The target is the DNA polymerase III subunit chi from Alphaproteobacteria, and the binder is an 81-residue minibinder.

Target sequence: MIISFYELINTSVESTLPKLVQKIYDAKLNCHILCDSQERLDALNATLWTFASLAFLPHGTEKDPKETHAENPIWLSLTLNKVNNPKVLISLKPELVTDSSFEKLIYFYDQNEKNIASQFNALKKQAPKAISWQQKLDGSWQKL
Starting binder, the first reference: GKSIEEVAKDLLKEMEKIEKKYRKKLKTPSKLFFFERQFGRMYIKFYDLLRINKDDPEKFLEESLKMMENFVKAFDILLKR

Structure prediction before any mutation:
Amino acid sequence: MIISFYELINTSVESTLPKLVQKIYDAKLNCHILCDSQERLDALNATLWTFASLAFLPHGTEKDPKETHAENPIWLSLTLNKVNNPKVLISLKPELVTDSSFEKLIYFYDQNEKNIASQFNALKKQAPKAISWQQKLDGSWQKL
Amino acid sequence: GKSIEEVAKDLLKEMEKIEKKYRKKLKTPSKLFFFERQFGRMYIKFYDLLRINKDDPEKFLEESLKMMENFVKAFDILLKR
Repeated sequence: MIISFYELINTSVESTLPKLVQKIYDAKLNCHILCDSQERLDALNATLWTFASLAFLPHGTEKDPKETHAENPIWLSLTLNKVNNPKVLISLKPELVTDSSFEKLIYFYDQNEKNIASQFNALKKQAPKAISWQQKLDGSWQKL
Repeated sequence: GKSIEEVAKDLLKEMEKIEKKYRKKLKTPSKLFFFERQFGRMYIKFYDLLRINKDDPEKFLEESLKMMENFVKAFDILLKR
């Protein structure tokens, strides 16, 4: 399992994460997005439909009819579950994930959300083999 | 060229062809229900493009064809997983 940390400096999680999700989808990998709040889940759900006017990313949440949940290639929830058999977990919660069934575990956070950012920085110390990326002012990523 | 109404009618026929194509491929009720919900989002985008481009039929056509292409690409990826 490959663990990565992505630190934002000048954009929001909601405006930035959809581009990463698009890349995972294009790689034909099922993705689970573990959200830190219902407010952020609802914002990401809406933004995934609209982040690029002509883009199309099929996704769903627990508010969708139950019979469709497992069909989602991109699944958003507040609790860690495997309803869509994901290979990639994107976690917005600063909590250690010990489930090794994922191919990739991606922690994604905004350094300007100071309380959460301090928790992610502490979590990095528990994952010394993880790859850390920091957003540059131009929006590109640099390896730390 | 064609009026905005003529372009819209032609595009709706193309969207119907896309719908029929995927309904033939999807064999389970859960996949069909999931498809119907995702396809409904394409109609929402279509009518938004029509509203935005009401005075520019060529741009409406170009952007709508790109939207439909992106839907087909996305759903073909989904069927291959």

Every structure and every verdict on binding below is computed, none is measured, and whether any of these designs really binds is unknown.

After S30K/K31Y, the binder is predicted to show a large loss in affinity relative to the reference. Both positions are on helix 2, facing the target's Glu71. In the reference, Ser30 hydrogen-bonds to that residue and Lys31 forms a salt bridge with it. The model cannot settle where the new side chains go. Tyr31 carries no positive charge to offer Glu71, which may be part of the cost; Lys30 does carry one, and it does not rescue the pair. The reference stands.

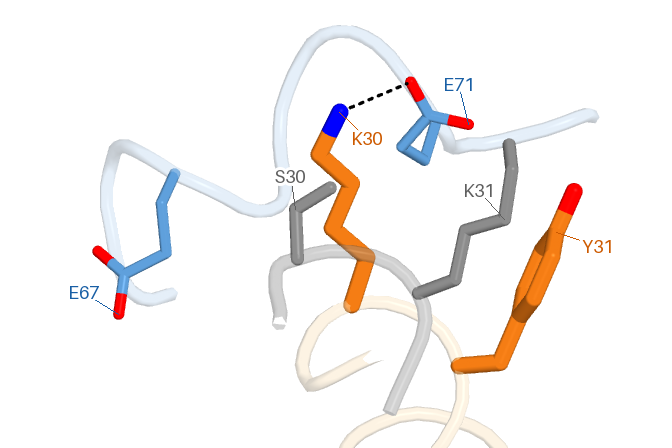
Close-up of S30K/K31Y beside the target's Glu67 and Glu71, with the old side chains gray, the new ones orange and the target's residues blue. Each close-up shows one of several predicted models, with close polar atoms joined by dashes; only those that persist from model to model count as bonds in the text.

E63D/A74Y renders the binder far less potent at binding the target, by prediction. Both swaps are on helix 3. The binder's Glu63 only grazes the target's Leu54, while Ala74 lies against Tyr25 and Phe56 and makes a hydrogen bond to Tyr25 through its own backbone. Neither new side chain gets a reliable placement. Tyrosine is much larger than alanine, so crowding at 74 is a reasonable suspicion, though the pair is not separated here. The reference is unchanged.

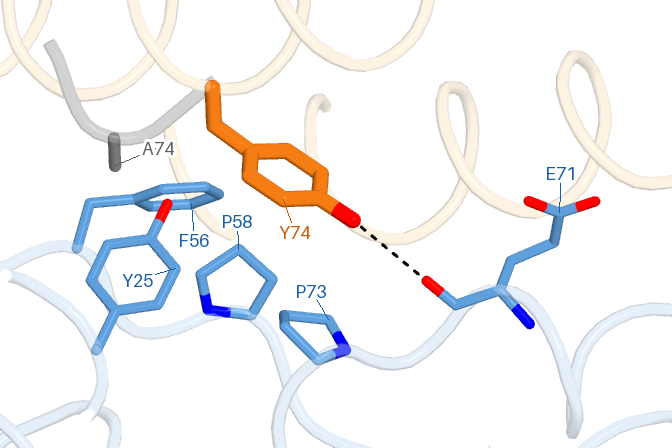
Close-up of A74Y, with the target's Tyr25, Phe56 and Pro58 among the residues drawn.

Computed L78M/R81K vs. the reference: outcome negative for binding, by a plain margin. Leu78, late in helix 3, rests on the target's Pro73, and Arg81, in the loop at the chain's end, hydrogen-bonds to the target's Asn30. With both swapped, the model loses its grip on the local arrangement. Lysine keeps arginine's charge but has fewer groups for hydrogen bonding, which may matter beside Asn30. The design is set aside.

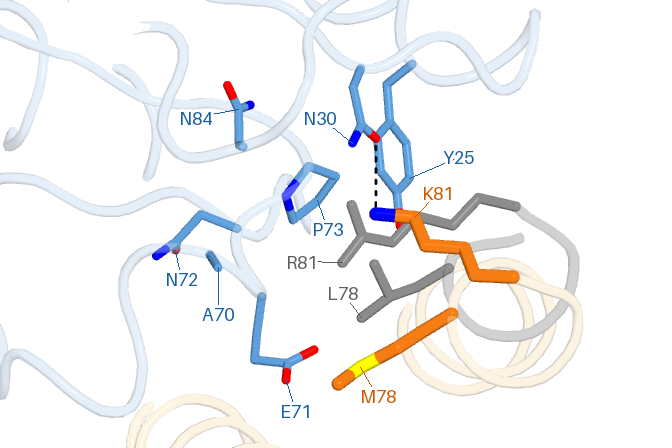
Close-up of L78M/R81K, with the target's Asn30, Glu71 and Pro73 among the residues drawn.

After Q38N/R81Q, the binder is predicted to show a large loss in affinity relative to the reference. Gln38, on helix 2, lies across the target's Trp49, Phe56 and Pro58; Arg81 again starts with its hydrogen bond to Asn30. No trustworthy position emerges for either replacement. Asparagine is shorter than glutamine and glutamine lacks arginine's charge, so each swap could plausibly weaken its spot, and the design cannot say which does. The reference holds.

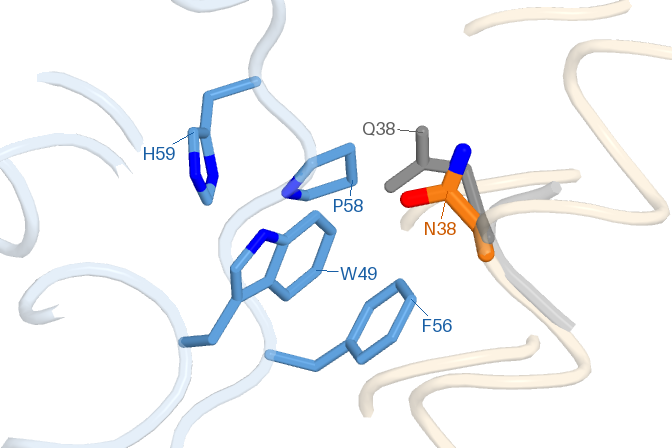
Close-up of Q38N, with the target's Trp49, Phe56, Pro58 and His59 drawn.

Q38N/A74S renders the binder less potent at binding the target, a plain predicted loss. Asn38 keeps the target's Phe56 and Pro58 but gives up Trp49, as a shorter side chain might. Ser74 keeps its backbone hydrogen bond to Tyr25, and its side chain adds hydrogen bonds to Tyr25 and to the backbone of Phe56, plus contact with Pro58. Elsewhere, the binder's Ser30 leaves Glu71 for Glu67, and Arg37 shifts its packing from Pro65 to Asp64. The extra bonds at 74 evidently do not pay for the rest. The reference remains.

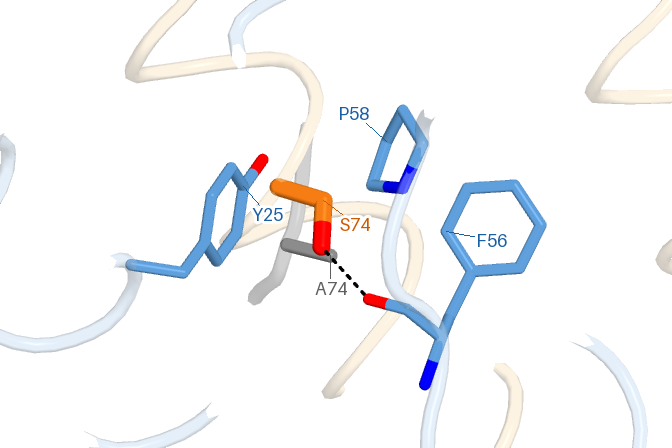
Close-up of A74S, with the target's Tyr25, Phe56 and Pro58 drawn.

Computed F33L/A74S vs. the reference: outcome flat for binding. Phe33, on helix 2, sits on the target's Pro65, Glu67 and Thr68, and Leu33 touches the same three. Ser74 again adds a side-chain hydrogen bond to the backbone of Phe56, while the binder's Phe34 loses Pro58. Leucine is also greasy and fairly large, which probably explains why the contacts at 33 survive. Parity does not replace the reference, so neither swap is carried forward.

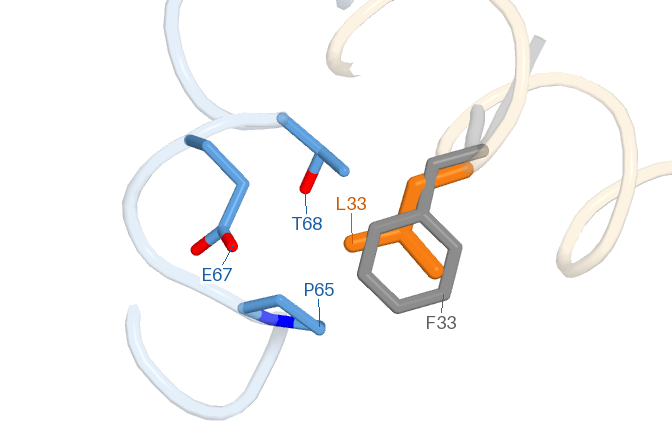
Close-up of F33L, with the target's Pro65, Glu67 and Thr68 drawn.

After F34I/A74L, the binder is predicted to show a large loss in affinity relative to the reference. Phe34, on helix 2, covers the target's Pro58, Thr68, Glu71 and Asn72; Ala74 is the small residue against Tyr25 and Phe56. The model commits to no position for either new side chain. Isoleucine is greasy but lacks the flat ring, and leucine brings bulk to a place where alanine fits. Either could be at fault. The design goes no further.

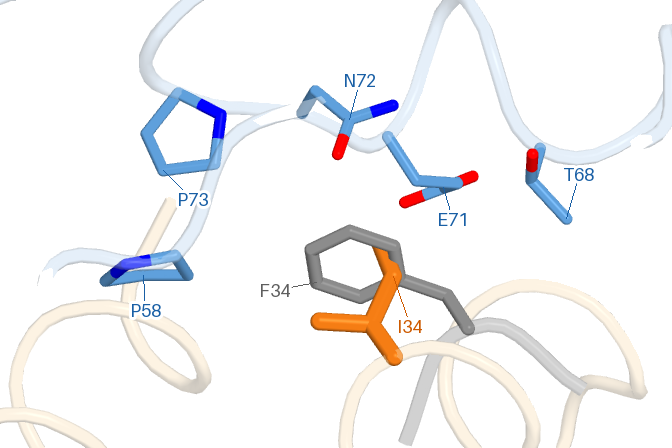
Close-up of F34I, with the target's Pro58, Thr68, Glu71, Asn72 and Pro73 drawn.

Q38N/F71W renders the binder far less potent at binding the target, by prediction. Phe71, on helix 3, stacks its bulk against the target's Phe56, and Gln38 reaches the same residue from helix 2. The modelled pose is too uncertain to show what replaces these contacts. Tryptophan is aromatic too, so if 71 is to blame, its larger size is the likelier problem. The reference is kept.

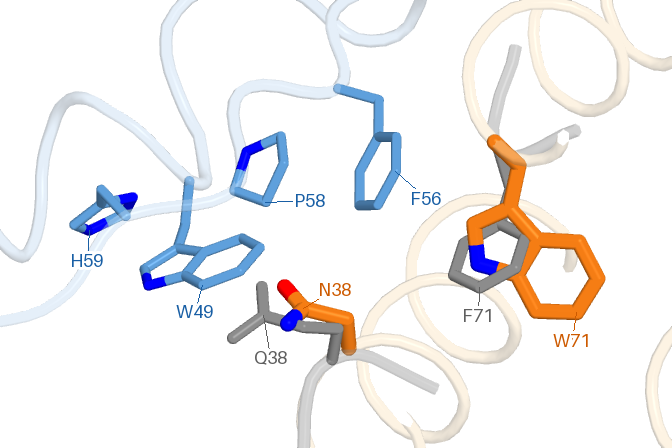
Close-up of Q38N/F71W, with the target's Trp49, Phe56, Pro58 and His59 drawn.

Computed R37Y/M67L vs. the reference: outcome positive for binding, by a plain margin. On helix 2, Arg37 has a salt bridge with the target's Asp64 and packs on Pro65. Tyr37 trades the salt bridge for a hydrogen bond and packs on both residues. On helix 3, residue 67 only brushes Leu54, before and after. Nearby, the binder's Arg41 picks up a salt bridge with Asp64, Phe34 reaches Pro73 and Glu63 packs on Leu54. Tyrosine offers both a ring and a hydroxyl, which seems to suit a proline beside an acid. Both swaps are carried forward, and this design is the new reference.

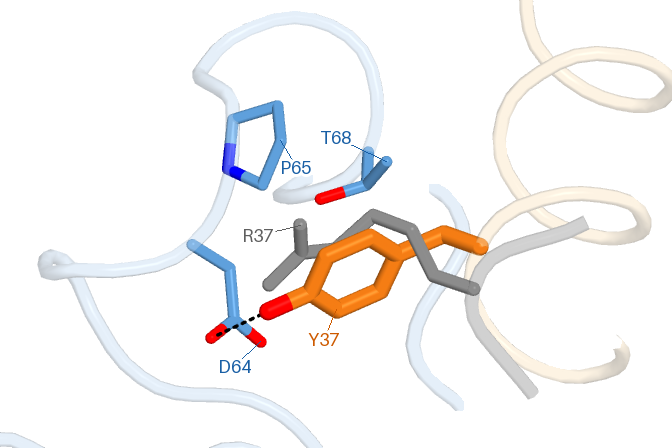
Close-up of R37Y, with the target's Asp64, Pro65 and Thr68 drawn.

After L49Y/I77V, the binder is predicted to show a large loss in affinity relative to the reference. Leu49, towards the end of helix 2, packs on the target's Leu54; Tyr49 finds no lasting partner there. Val77, on helix 3, still packs on Tyr25 as Ile77 does. The binder's Phe34 also loses Pro73, and Lys45 loses its hydrogen bond to the backbone of Ser53. The contacts point towards 49, where a polar hydroxyl may sit poorly against leucine, but they do not prove it. The reference stays put.

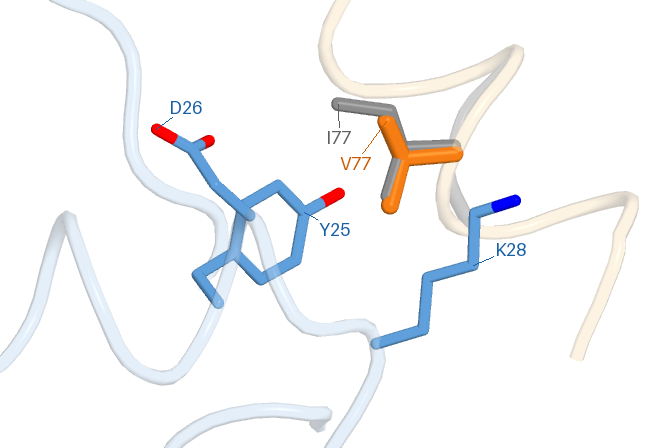
Close-up of I77V, with the target's Tyr25, Asp26 and Lys28 drawn.

F34T/Q38S renders the binder far less potent at binding the target, by prediction. In this reference, Phe34 packs on the target's Thr68, Glu71, Asn72 and Pro73, while Gln38 packs on Phe56 and Pro58 and hydrogen-bonds to the backbone of His59. The model offers no firm picture of the new side chains. Both are much smaller than those they replace, so lost coverage is a fair inference. Neither swap is kept.

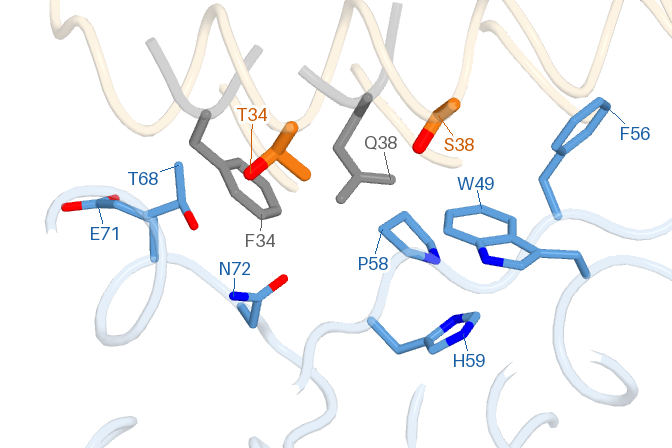
Close-up of F34T/Q38S, with the target's Trp49, Phe56, Thr68 and Glu71 among the residues drawn.

Computed K31H/R41V vs. the reference: outcome strongly negative for binding. Lys31 holds its salt bridge with the target's Glu71. Arg41, further along helix 2, packs on Trp49, hydrogen-bonds to the backbone of His59 and forms a salt bridge with Asp64. The replacements have no dependable pose. Valine can neither carry a charge nor donate a hydrogen bond from its side chain, so Arg41's polar contacts cannot be remade. How much His31 adds to the loss is unclear. The reference continues.

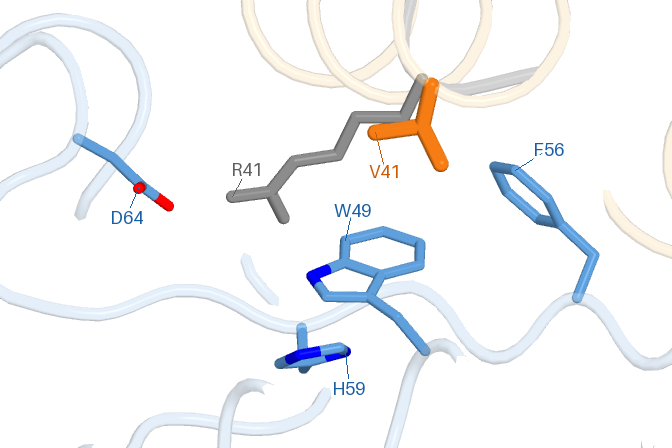
Close-up of R41V, the variant laid onto the earlier design's pose, with the target's Trp49, Phe56, His59 and Asp64 drawn.

After Q38N/M42F, the binder is predicted to show a plain gain in affinity over the reference. Met42, on helix 2, hardly meets the target's Phe56; Phe42 packs on it, and the binder's Arg41 and Lys45 now do so too. Lys45 also gains a hydrogen bond to the backbone of Ala52. There are costs: Asn38 keeps only Phe56, and the salt bridges from Lys31 to Glu71 and from Arg41 to Asp64 disappear, as does Phe34's contact with Pro73. An added aromatic ring against Phe56 may outweigh them. Both swaps join the reference.

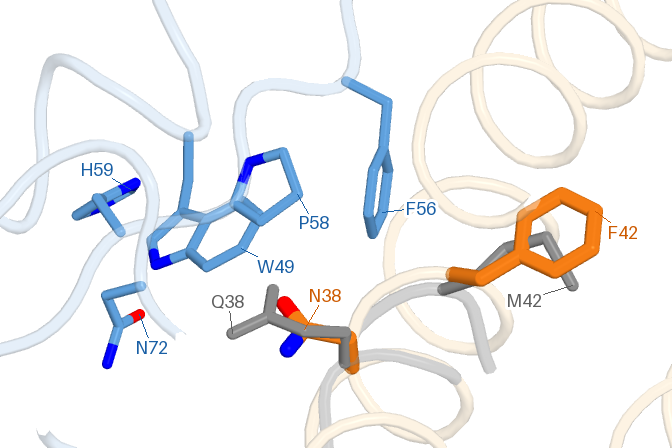
Close-up of Q38N/M42F, with the target's Trp49, Phe56, Pro58, His59 and Asn72 drawn.

E63D/I77Y renders the binder more potent at binding the target, a plain predicted gain. Asp63 packs on the target's Leu54 just as Glu63 does. Ile77 has no stable contact in this reference, whereas Tyr77 packs on Lys28. The binder's Leu67 also comes to rest on Phe56. The larger tyrosine probably reaches a partner that isoleucine misses, though the two swaps are not tested apart. Both are carried forward into the new reference.

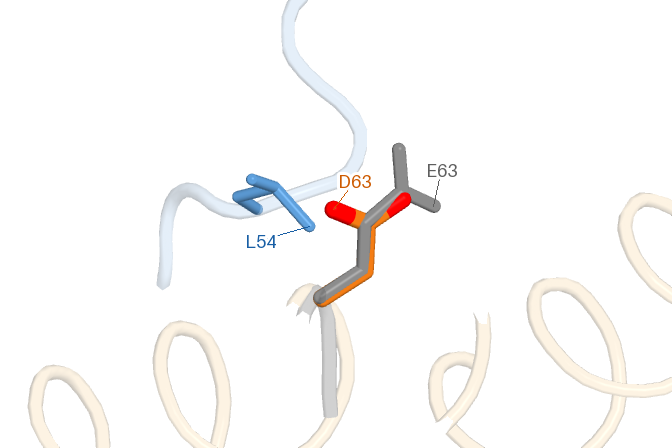
Close-up of E63D, with the target's Leu54 drawn.

Computed L61R/A74S vs. the reference: outcome strongly negative for binding. Residue 61, on helix 3, has no steady contact with the target before or after. Ala74 now packs only on Pro58; Ser74 adds Phe56, a hydrogen bond to that residue's backbone, and a backbone hydrogen bond to Tyr25. Arg41 regains its salt bridge with Asp64, but Tyr77 loses Lys28, Leu67 loses Phe56 and Lys45 loses its bond to Ala52. These mixed changes do not explain so large a drop. The reference stays.

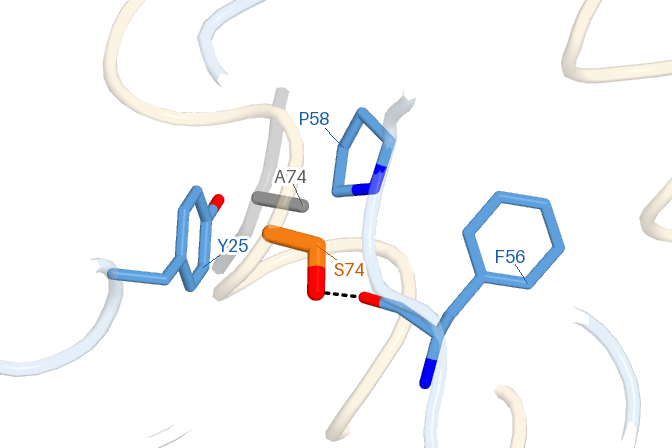
Close-up of A74S, made alongside L61R, with the target's Tyr25, Phe56 and Pro58 drawn.

After S30A/A74S, the binder is predicted to show a large loss in affinity relative to the reference. Ser30 hydrogen-bonds to and packs on the target's Glu71; Ala30 has no side-chain group to make that bond and packs on Glu67 instead. Ser74 gains the same contacts with Tyr25 and Phe56 as in the previous design. The missing bond to Glu71 may contribute, but the pair leaves the blame shared. Neither swap is carried forward.

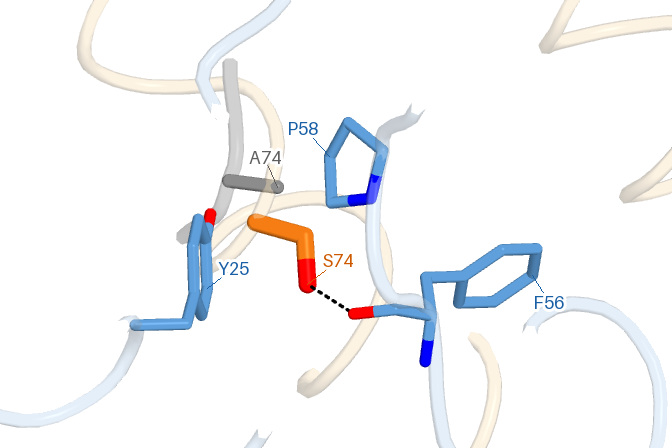
Close-up of A74S, made alongside S30A, with the target's Tyr25, Phe56 and Pro58 drawn.

The best design overall is therefore the reference that carries R37Y, Q38N, M42F, E63D, M67L and I77Y. It is predicted to bind far better than the starting binder.

Final binder: GKSIEEVAKDLLKEMEKIEKKYRKKLKTPSKLFFFEYNFGRFYIKFYDLLRINKDDPEKFLEDSLKLMENFVKAFDYLLKR

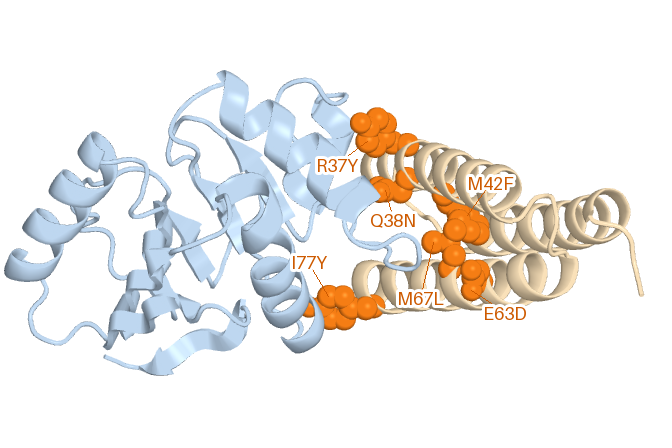
The whole final complex, target pale blue and binder pale orange, with the side chains that differ from the start shown as orange spheres.

What the predictions favor for this target is a greasy, partly aromatic face with polar contacts around it. The target's Phe56 is the center: Phe42 and Phe71 pack on it, and the one tryptophan tried at 71 comes with a large loss. Phe34 looks best left as phenylalanine, since isoleucine and threonine both appear in much weaker designs. Leu49 suits Leu54 better than tyrosine seems to. Position 33 is more forgiving, as leucine there, paired with A74S, holds level.

Around this face, tyrosine at 37 suits Asp64 and Pro65, and tyrosine at 77 can reach Lys28, though each arrives with a partner swap. Lys45, never altered, hydrogen-bonds to the backbone of the target's loop around Trp49 to Ala55. Ser30 and Lys31 face Glu71, and every design that changes either one falls far behind. Arg41 and Arg81 also look worth keeping, again judged only from paired swaps.

The clearest thing to avoid is bulk at 74, where tyrosine and leucine both accompany large losses. Serine there adds hydrogen bonds yet never brings a gain, a reminder that more contacts need not mean stronger predicted binding. Position 38 depends on its company: asparagine appears in losing designs, but also in a winning one beside Phe42.